# Reading a nanobody's interface with FlaR

The surface covered by this nanobody is made of a short strand and neighbouring helices, with hydrophobic side chains alongside acidic ones. It belongs to the DNA topology modulation protein FlaR from Bifidobacterium.

Target sequence: MTTIAKEAKRIAILGYSGSGKSTLARKLASDRSLPLVYLDTLHWLPHWQERSHDEASAMMDEFLDTHNSWVIEGNYRNISFERRMNEADCIIILNVNRLICLRRVLLRRLKYRNTNRPDMTVGCNDKIDAEFLAWLLWRGRSRSRAALYRSLAHRFQGKCVTL

Starting nanobody: QGQLVESGGGLVQPGGSLRLSCADAGSTSSPGMMAWYRQAPGKERELVARITRNGRTYYADFVKGRFTISRDNAKSTLYLQMNSLKPEDTAMYYCARFAWIEGGIEMYWGQGTRVTVSA

In silico complex, binder last:
């Protein structure tokens, strides 16, 4: 937290699943009284149905048009990504070890096992199976996503922080 | 929050037109983003059109060019002008209001108005 500009009012948070980006987003939004959006709530409809790219982007554009301060967490490059990065005061990338991410996902599952997560669409509960574990430990940490994070750190040196 | 009340549905022949209305009963505040959705029997609810607070519109690919979403903020009323109706447009049509809440977006639905397109 000491490396994050105290006066930032438009904060984009990226990171691998289980990296703590939702927790950080809630803390920053609460501490600074900023509106908060989890991109998963725009991407997912109930029962893991996907919202169309065009609809999700239009919803995000409307949010950005009507709010001059915010915390937005999520990786989705198909949801007004360039606009979010350009308009952010601060870009935070959480590059956390995969075993730590796994531990946090398991603890999150225990915490919310009979309730909905605050950072996900109602009706989309956590399900931990072999496919999800393979995604968390390997496929969701692809070279293209790592390259994205390095590119952001380079493109936005003055406002990008890797934690 | 106010209730959303849809009207204007009915039976119409292919090629015909209908104008749906949605009143935000019990609310005096200017609404934000609003939309029309539809649900045919046995199918999931799908977006038809959306309009932002400042008037930007989005239309689903299947209805673009035939339908026009609009609203009158003074009357707190949302409209859907439906032209060149086809039998596959037969569905229950729902008005929705979006509210930005902590962490995301919440949708509030009306009770729906039925549109039937048949010879």
């Amino acid at each position: 937290m000491t490396t994050i500009a105290k006066e930032a009012k438009r904060i984009a948070i990226l990171g691998y699943s289980g990296s703590g980006k939702s927790t950080l987003a809630r803390k920053l939004a609460s501490d600074r009284s900023l509106p908060l959006v989890y991109l998963d709530t725009l991407h997912w409809l109930p029962h893991w149905q996907e919202r169309s790219h065009d609809e999700a982007s239009a919803m995000m554009d409307e949010f950005l048009d009507t709010h001059n301060s915010w915390v937005i967490e999520g990786n989705y490059r198909n949801i007004s990504f360039e606009r979010r990065m350009n308009e952010a005061d601060c870009i935070i990338i959480l590059n956390v070890n995969r075993l730590i991410c796994l531990r946090r996902v398991l603890l999150r599952r225990l915490k919310y096992r009979n309730t909905n997560r605050p950072d996900m669409t109602v009706g989309c509960n956590d399900k931990i199976d072999a496919e999800f574990l393979a995604w968390l430990l390997w496929r969701g940490r692809s070279r293209s996503r790592a390259a994205l994070y390095r590119s952001l750190a380079h493109r936005f040196q003055g406002k990008c922080v890797t934690l | 929050q106010g209730q959303l009340v849809e009207s204007g549905g009915g039976l119409v022949q292919p090629g015909g037109s209908l104008r749906l209305s949605c009143a935000d009963a019990g609310s005096t505040s200017s609404p934000g983003m609003m939309a029309w959705y539809r649900q045919a029997p046995g199918k999931e609810r799908e977006l038809v059109a959306r309009i932002t607070r400042n008037g930007r519109t989005y239309y689903a690919d299947f209805v673009k060019g035939r339908f026009t979403i609009s609203r009158d903020n003074a009357k707190s009323t949302l409209y859907l002008q439906m032209n060149s109706l086809k039998p596959e447009d037969t569905a229950m049509y729902y008005c929705a209001r979006f509210a930005w809440i902590e962490g995301g977006i919440e949708m509030y639905w009306g009770q729906g108005t039925r549109v039937t397109v048949s010879a």

All structures and outcomes described here are a model's predictions, and none comes from an experiment. Residues are numbered sequentially along each chain, not by an antibody scheme.

On the target, the strand comprises L36, V37 and Y38. T41 and L42 lie in a helical segment, and a longer helix carries E55 through T66. Each step is compared with the reference, the best design so far, and its substitutions carry forward only if the variant becomes the new reference.

## CDR3 and the target strand

What does W100V+G103W, in the binder's CDR3, do to the starting design?

It ranks worse. In the reference, binder W100 rests against target V37, L42, M59, F63 and H67 and hydrogen-bonds to E62, while binder G103 pairs backbone to backbone with target L36 and Y38. The model cannot place the variant reliably. Either losing the large ring or crowding the strand could be responsible.

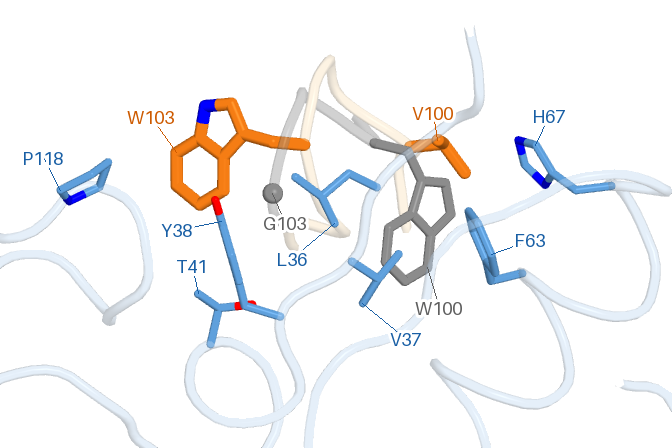
W100V+G103W is shown near target L36, V37, Y38 and F63, with old side chains gray, new ones orange and target residues blue. In every panel, a dashed line is a polar contact in that particular model; the text follows the consensus of the predictions, so the two can differ.

How does N54V+G103V fare?

By the model, it is less likely to bind. Binder N54, in CDR2, has no lasting contact to lose, whereas valine at 103 adds a branched side chain where the two backbones meet. That makes G103V the likelier cause, although there is no dependable structure to confirm it.

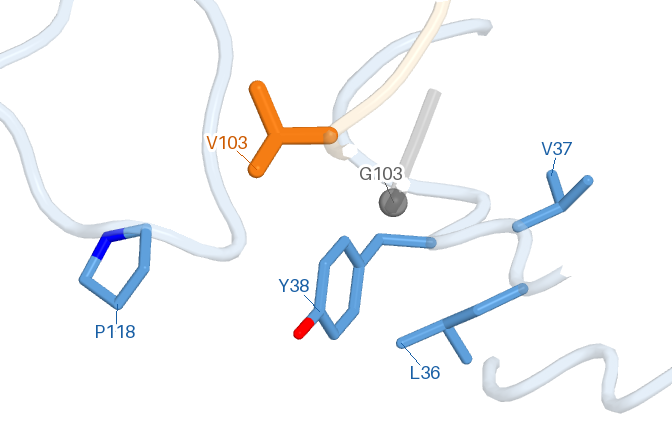
G103V appears beside target L36, V37 and Y38.

What follows from replacing adjacent glycines with G103W+G104T?

The variant is inferior by the score. Binder G104 only grazes target L36, V37 and T41, but two glycines in a row may let the loop bend into its pairing with the strand. With both replaced, the binding geometry is uncertain.

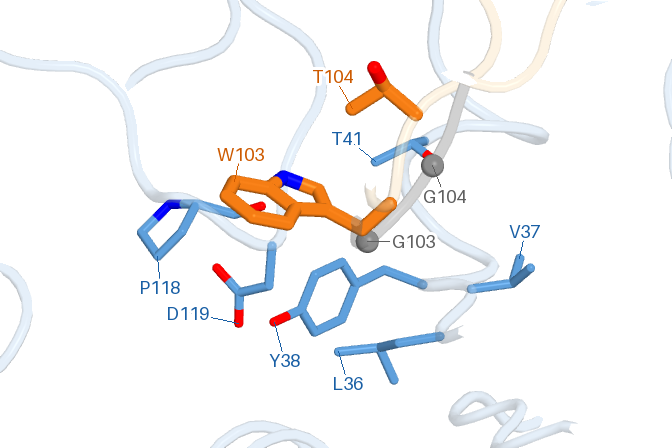
G103W+G104T is drawn with target L36, V37, Y38 and T41.

## The long helix and its hydrophobic flank

Where does M33Y, in CDR1, leave the design?

It ranks far better and becomes the reference. The methionine touches target M59 and E62. The tyrosine keeps M59, reaches A58 and E55, and hydrogen-bonds to E55, while its backbone bonds to E62. Elsewhere, binder R50 gains a salt bridge with target D54, and binder R56 loses one with target D65. The broad ring probably covers this helix more fully.

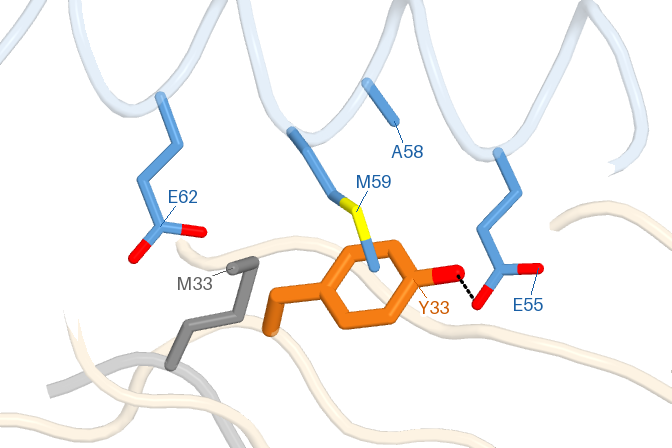
M33Y is shown with target E55, A58, M59 and E62.

With Y33 in place, what is the effect of R53S+F98A?

The model finds this variant far less likely to bind. Binder R53 only skims target E62 and T66, and serine there adds hydrogen bonds to E62. However, alanine gives up the contact of binder F98 with target M59, and CDR3 also loses contacts with target L42 and T41. The lost packing plausibly outweighs the new bonds.

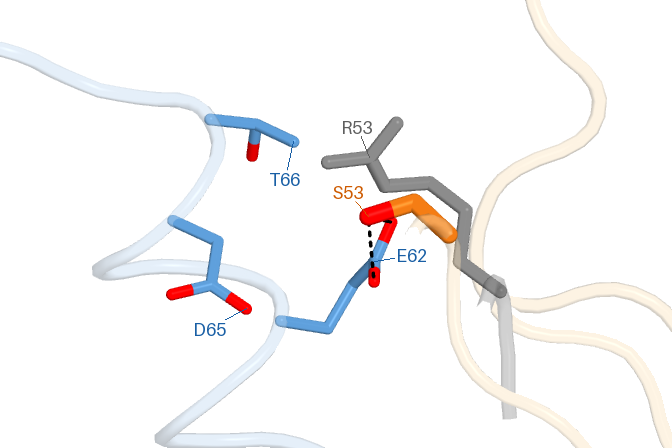
R53S is seen near target E62, D65 and T66.

Does W100F alone change the ranking?

It ranks about the same and is not kept. Tryptophan lies against target V37, L42, M59 and F63, whereas phenylalanine meets E62, F63 and H67. The smaller aromatic ring seems to trade one set of contacts for a comparable one.

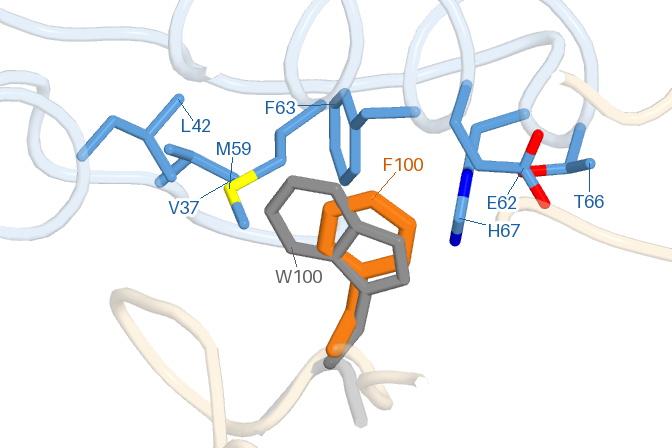
W100F is drawn among target V37, L42, M59, E62, F63 and H67.

What happens when G32R+Y58H+W100Y alters all three CDRs?

The result is far inferior by the score. In the reference, binder G32 brushes target E62, binder Y58 leans on target D54, and binder W100 covers the hydrophobic patch around target F63. No convincing complex emerges for the variant, so contacts cannot single out a cause.

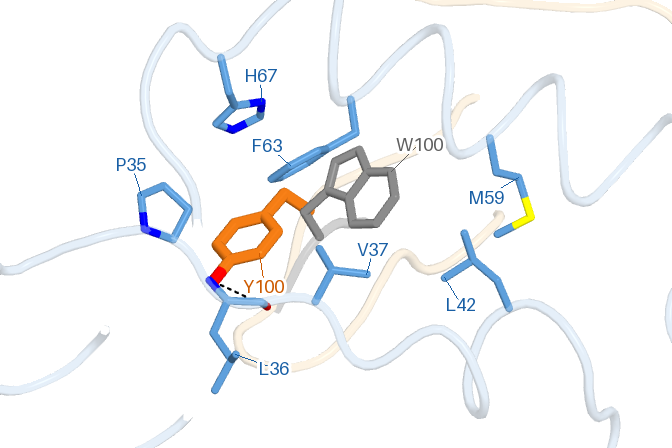
W100Y appears with target P35, L36, V37 and F63.

## Between strand and helix

How does G103S compare with the reference?

It ranks far worse. The binder's glycine hydrogen-bonds through its backbone to target L36, Y38 and T41, and with serine the model finds no reliable placement. This step isolates position 103, suggesting that even a small side chain crowds the strand or disfavors a backbone shape that glycine adopts easily.

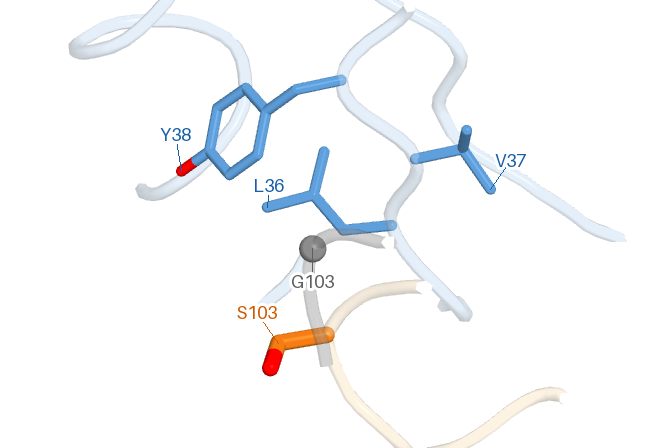
G103S is shown beside target L36, V37 and Y38.

What comes of G32T+Y58N?

Binding is far less likely, by the model. Threonine adds bulk where binder G32 approaches target E62, and asparagine removes the ring lying against target D54. The variant's position on FlaR is unresolved, and either substitution could be at fault.

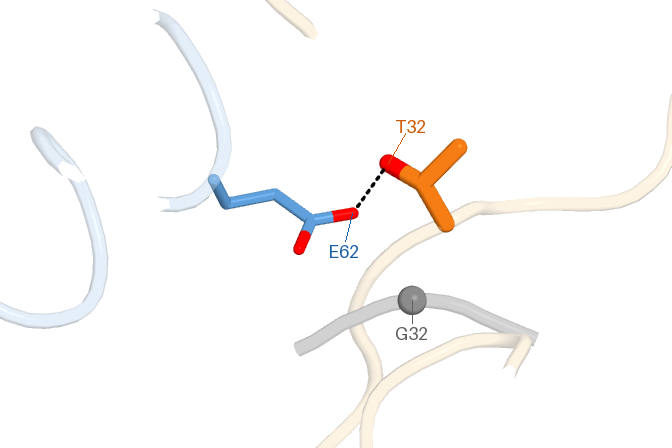
G32T is drawn next to target E62.

How does the design respond to Y33S+Y58E+G103A?

By the score, it is far inferior. Serine removes the ring covering target E55, A58 and M59, glutamate brings a negative charge toward target D54, and alanine replaces the strand-pairing glycine. Each is a plausible cost, but the modelled complex is too uncertain to separate them.

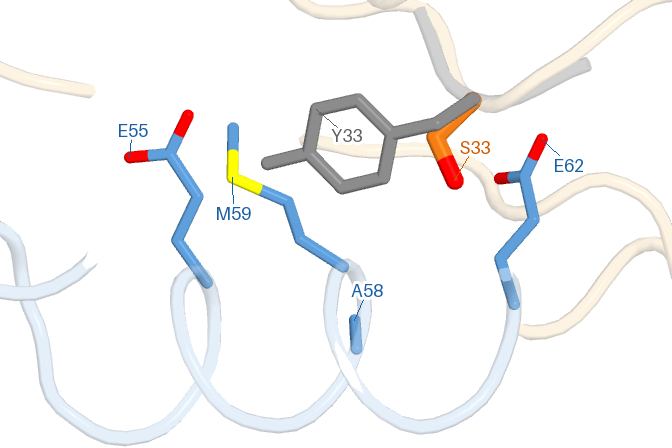
Y33S, overlaid on the earlier design's pose, is shown with target E55, A58, M59 and E62.

## CDR2 and the acidic side of the helix

Where does Y33M+R53S+W100F rank?

It comes out roughly level, so the reference stays. Binder M33 touches target M59 and E62, binder S53 hydrogen-bonds to E62, and binder F100 meets target E62, F63 and H67. Given the earlier gain from M33Y, the other substitutions may be compensating for its reversal. Serine is tolerated at 53 here, which points toward F98A as the liability in R53S+F98A.

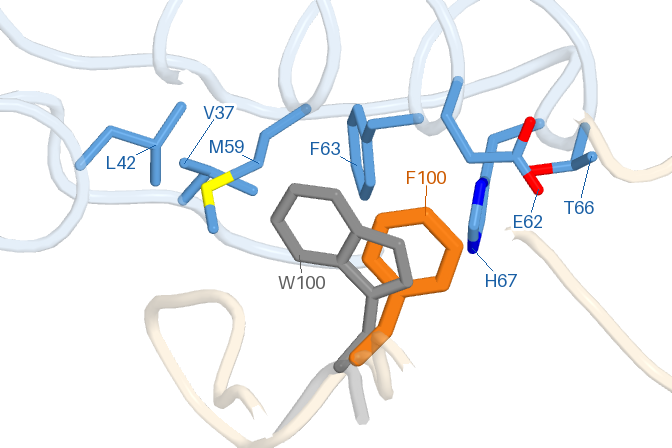
W100F is seen with target V37, M59, E62, F63 and H67.

What does T52R+R53H do in CDR2?

This pair is superior by the score and joins Y33 in the reference. Binder T52 and R53 make only glancing contacts. R52 forms salt bridges with target E62 and D65 and hydrogen-bonds to the backbone of D61. Binder H53 settles against target E62, D65 and T66, hydrogen-bonding to the first two.

Positive charge and hydrogen-bond donors probably suit this acidic stretch, though neither substitution is tested alone. Binder Y33 loses its hydrogen bond to target E55, so that bond appears dispensable.

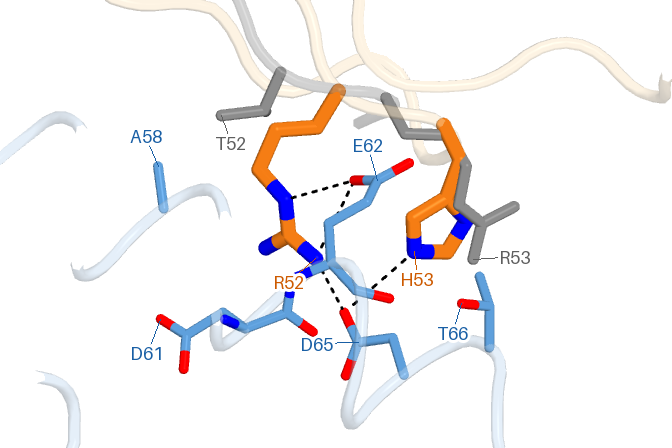
T52R+R53H is shown with target A58, D61, E62, D65 and T66.

## CDR3 across the hydrophobic patch

What is the outcome of F98V+W100Y+E106Y?

The variant is more likely to bind, by the model, and all three substitutions carry forward. Binder V98 preserves the phenylalanine's contact with target M59. Binder Y100 keeps target V37 and F63 but leaves L42, M59 and H67 for P35 and L36, hydrogen-bonding to the L36 backbone. Binder Y106 reaches target T41, where glutamate has no stable partner, and binder I105 spreads onto target V37 and M60.

The credit belongs to the combination. W100Y also occurs in a far inferior variant, so its accompanying substitutions appear to matter.

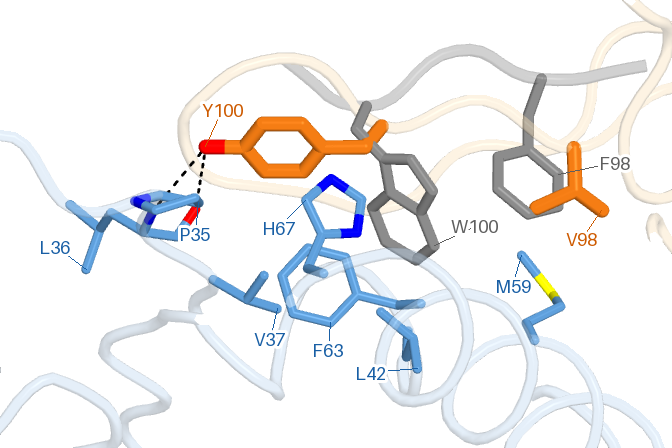
F98V+W100Y is drawn with target P35, L36, V37, M59 and F63.

How does G103D fare in this version of the loop?

It ranks far worse. The glycine's backbone bonds to target L36 and Y38 give way to a complex the model cannot settle. Charge is unlikely to be the whole explanation, since neutral serine is also very costly here.

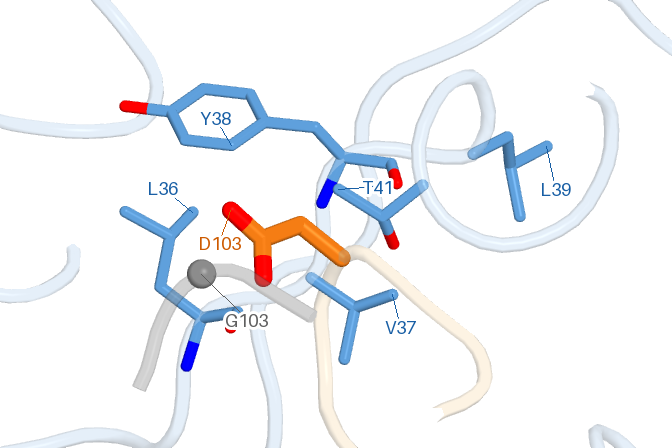
G103D, overlaid on the earlier design's pose, appears beside target L36, V37, Y38 and T41.

What does Y33I+I105V bring?

The design becomes far inferior by the score. Binder I33 still touches target A58, M59 and E62 but lacks the backbone hydrogen bond to E62. Binder V105 retains target L42 and M59 and gains a backbone bond to T41, yet loses V37, M60 and F63. Binder Y100 also loses target P35, V37 and its bond to L36. Together, the smaller side chains seem to leave the interface underfilled.

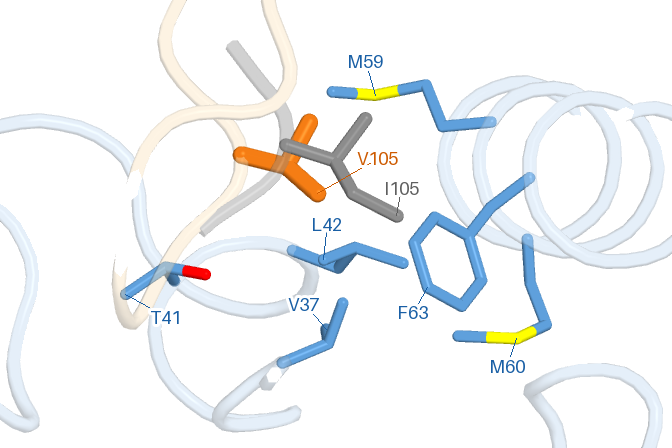
I105V is shown among target V37, T41, L42, M59, M60 and F63.

## The whole interface

The best design carries M33Y+T52R+R53H+F98V+W100Y+E106Y. It ranks far better than the start, and its interface is predicted with confidence.

Final nanobody: QGQLVESGGGLVQPGGSLRLSCADAGSTSSPGYMAWYRQAPGKERELVARIRHNGRTYYADFVKGRFTISRDNAKSTLYLQMNSLKPEDTAMYYCARVAYIEGGIYMYWGQGTRVTVSA

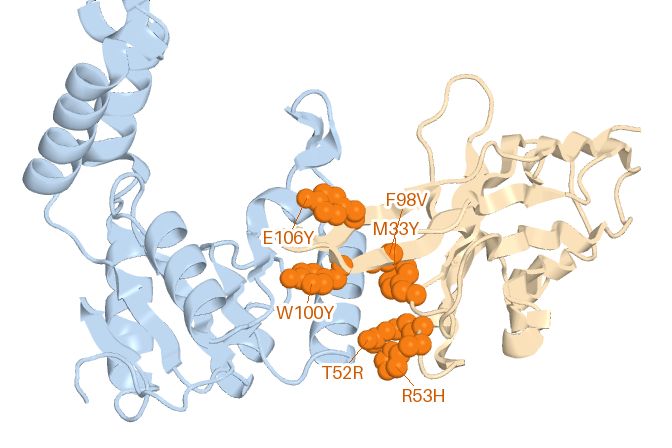
The whole complex shows the target in pale blue and the binder in pale orange, with side chains that differ from the start as orange spheres.

At the strand, the predictions favor glycine at binder position 103, pairing with target L36 and Y38. Over the hydrophobic patch, they favor an aromatic ring at binder 100, isoleucine at 105 and a nonpolar side chain at 98 that reaches target M59, with tyrosine at binder 106 beside target T41. Along the helix, they favor tyrosine at binder 33, and arginine and histidine at 52 and 53 facing target E62 and D65.

They argue against every replacement tried for binder G103. More tentatively, since these substitutions come only in combinations, they also disfavor alanine at 98, shrinking 33 and 105 together, and enlarging G32 while replacing Y58.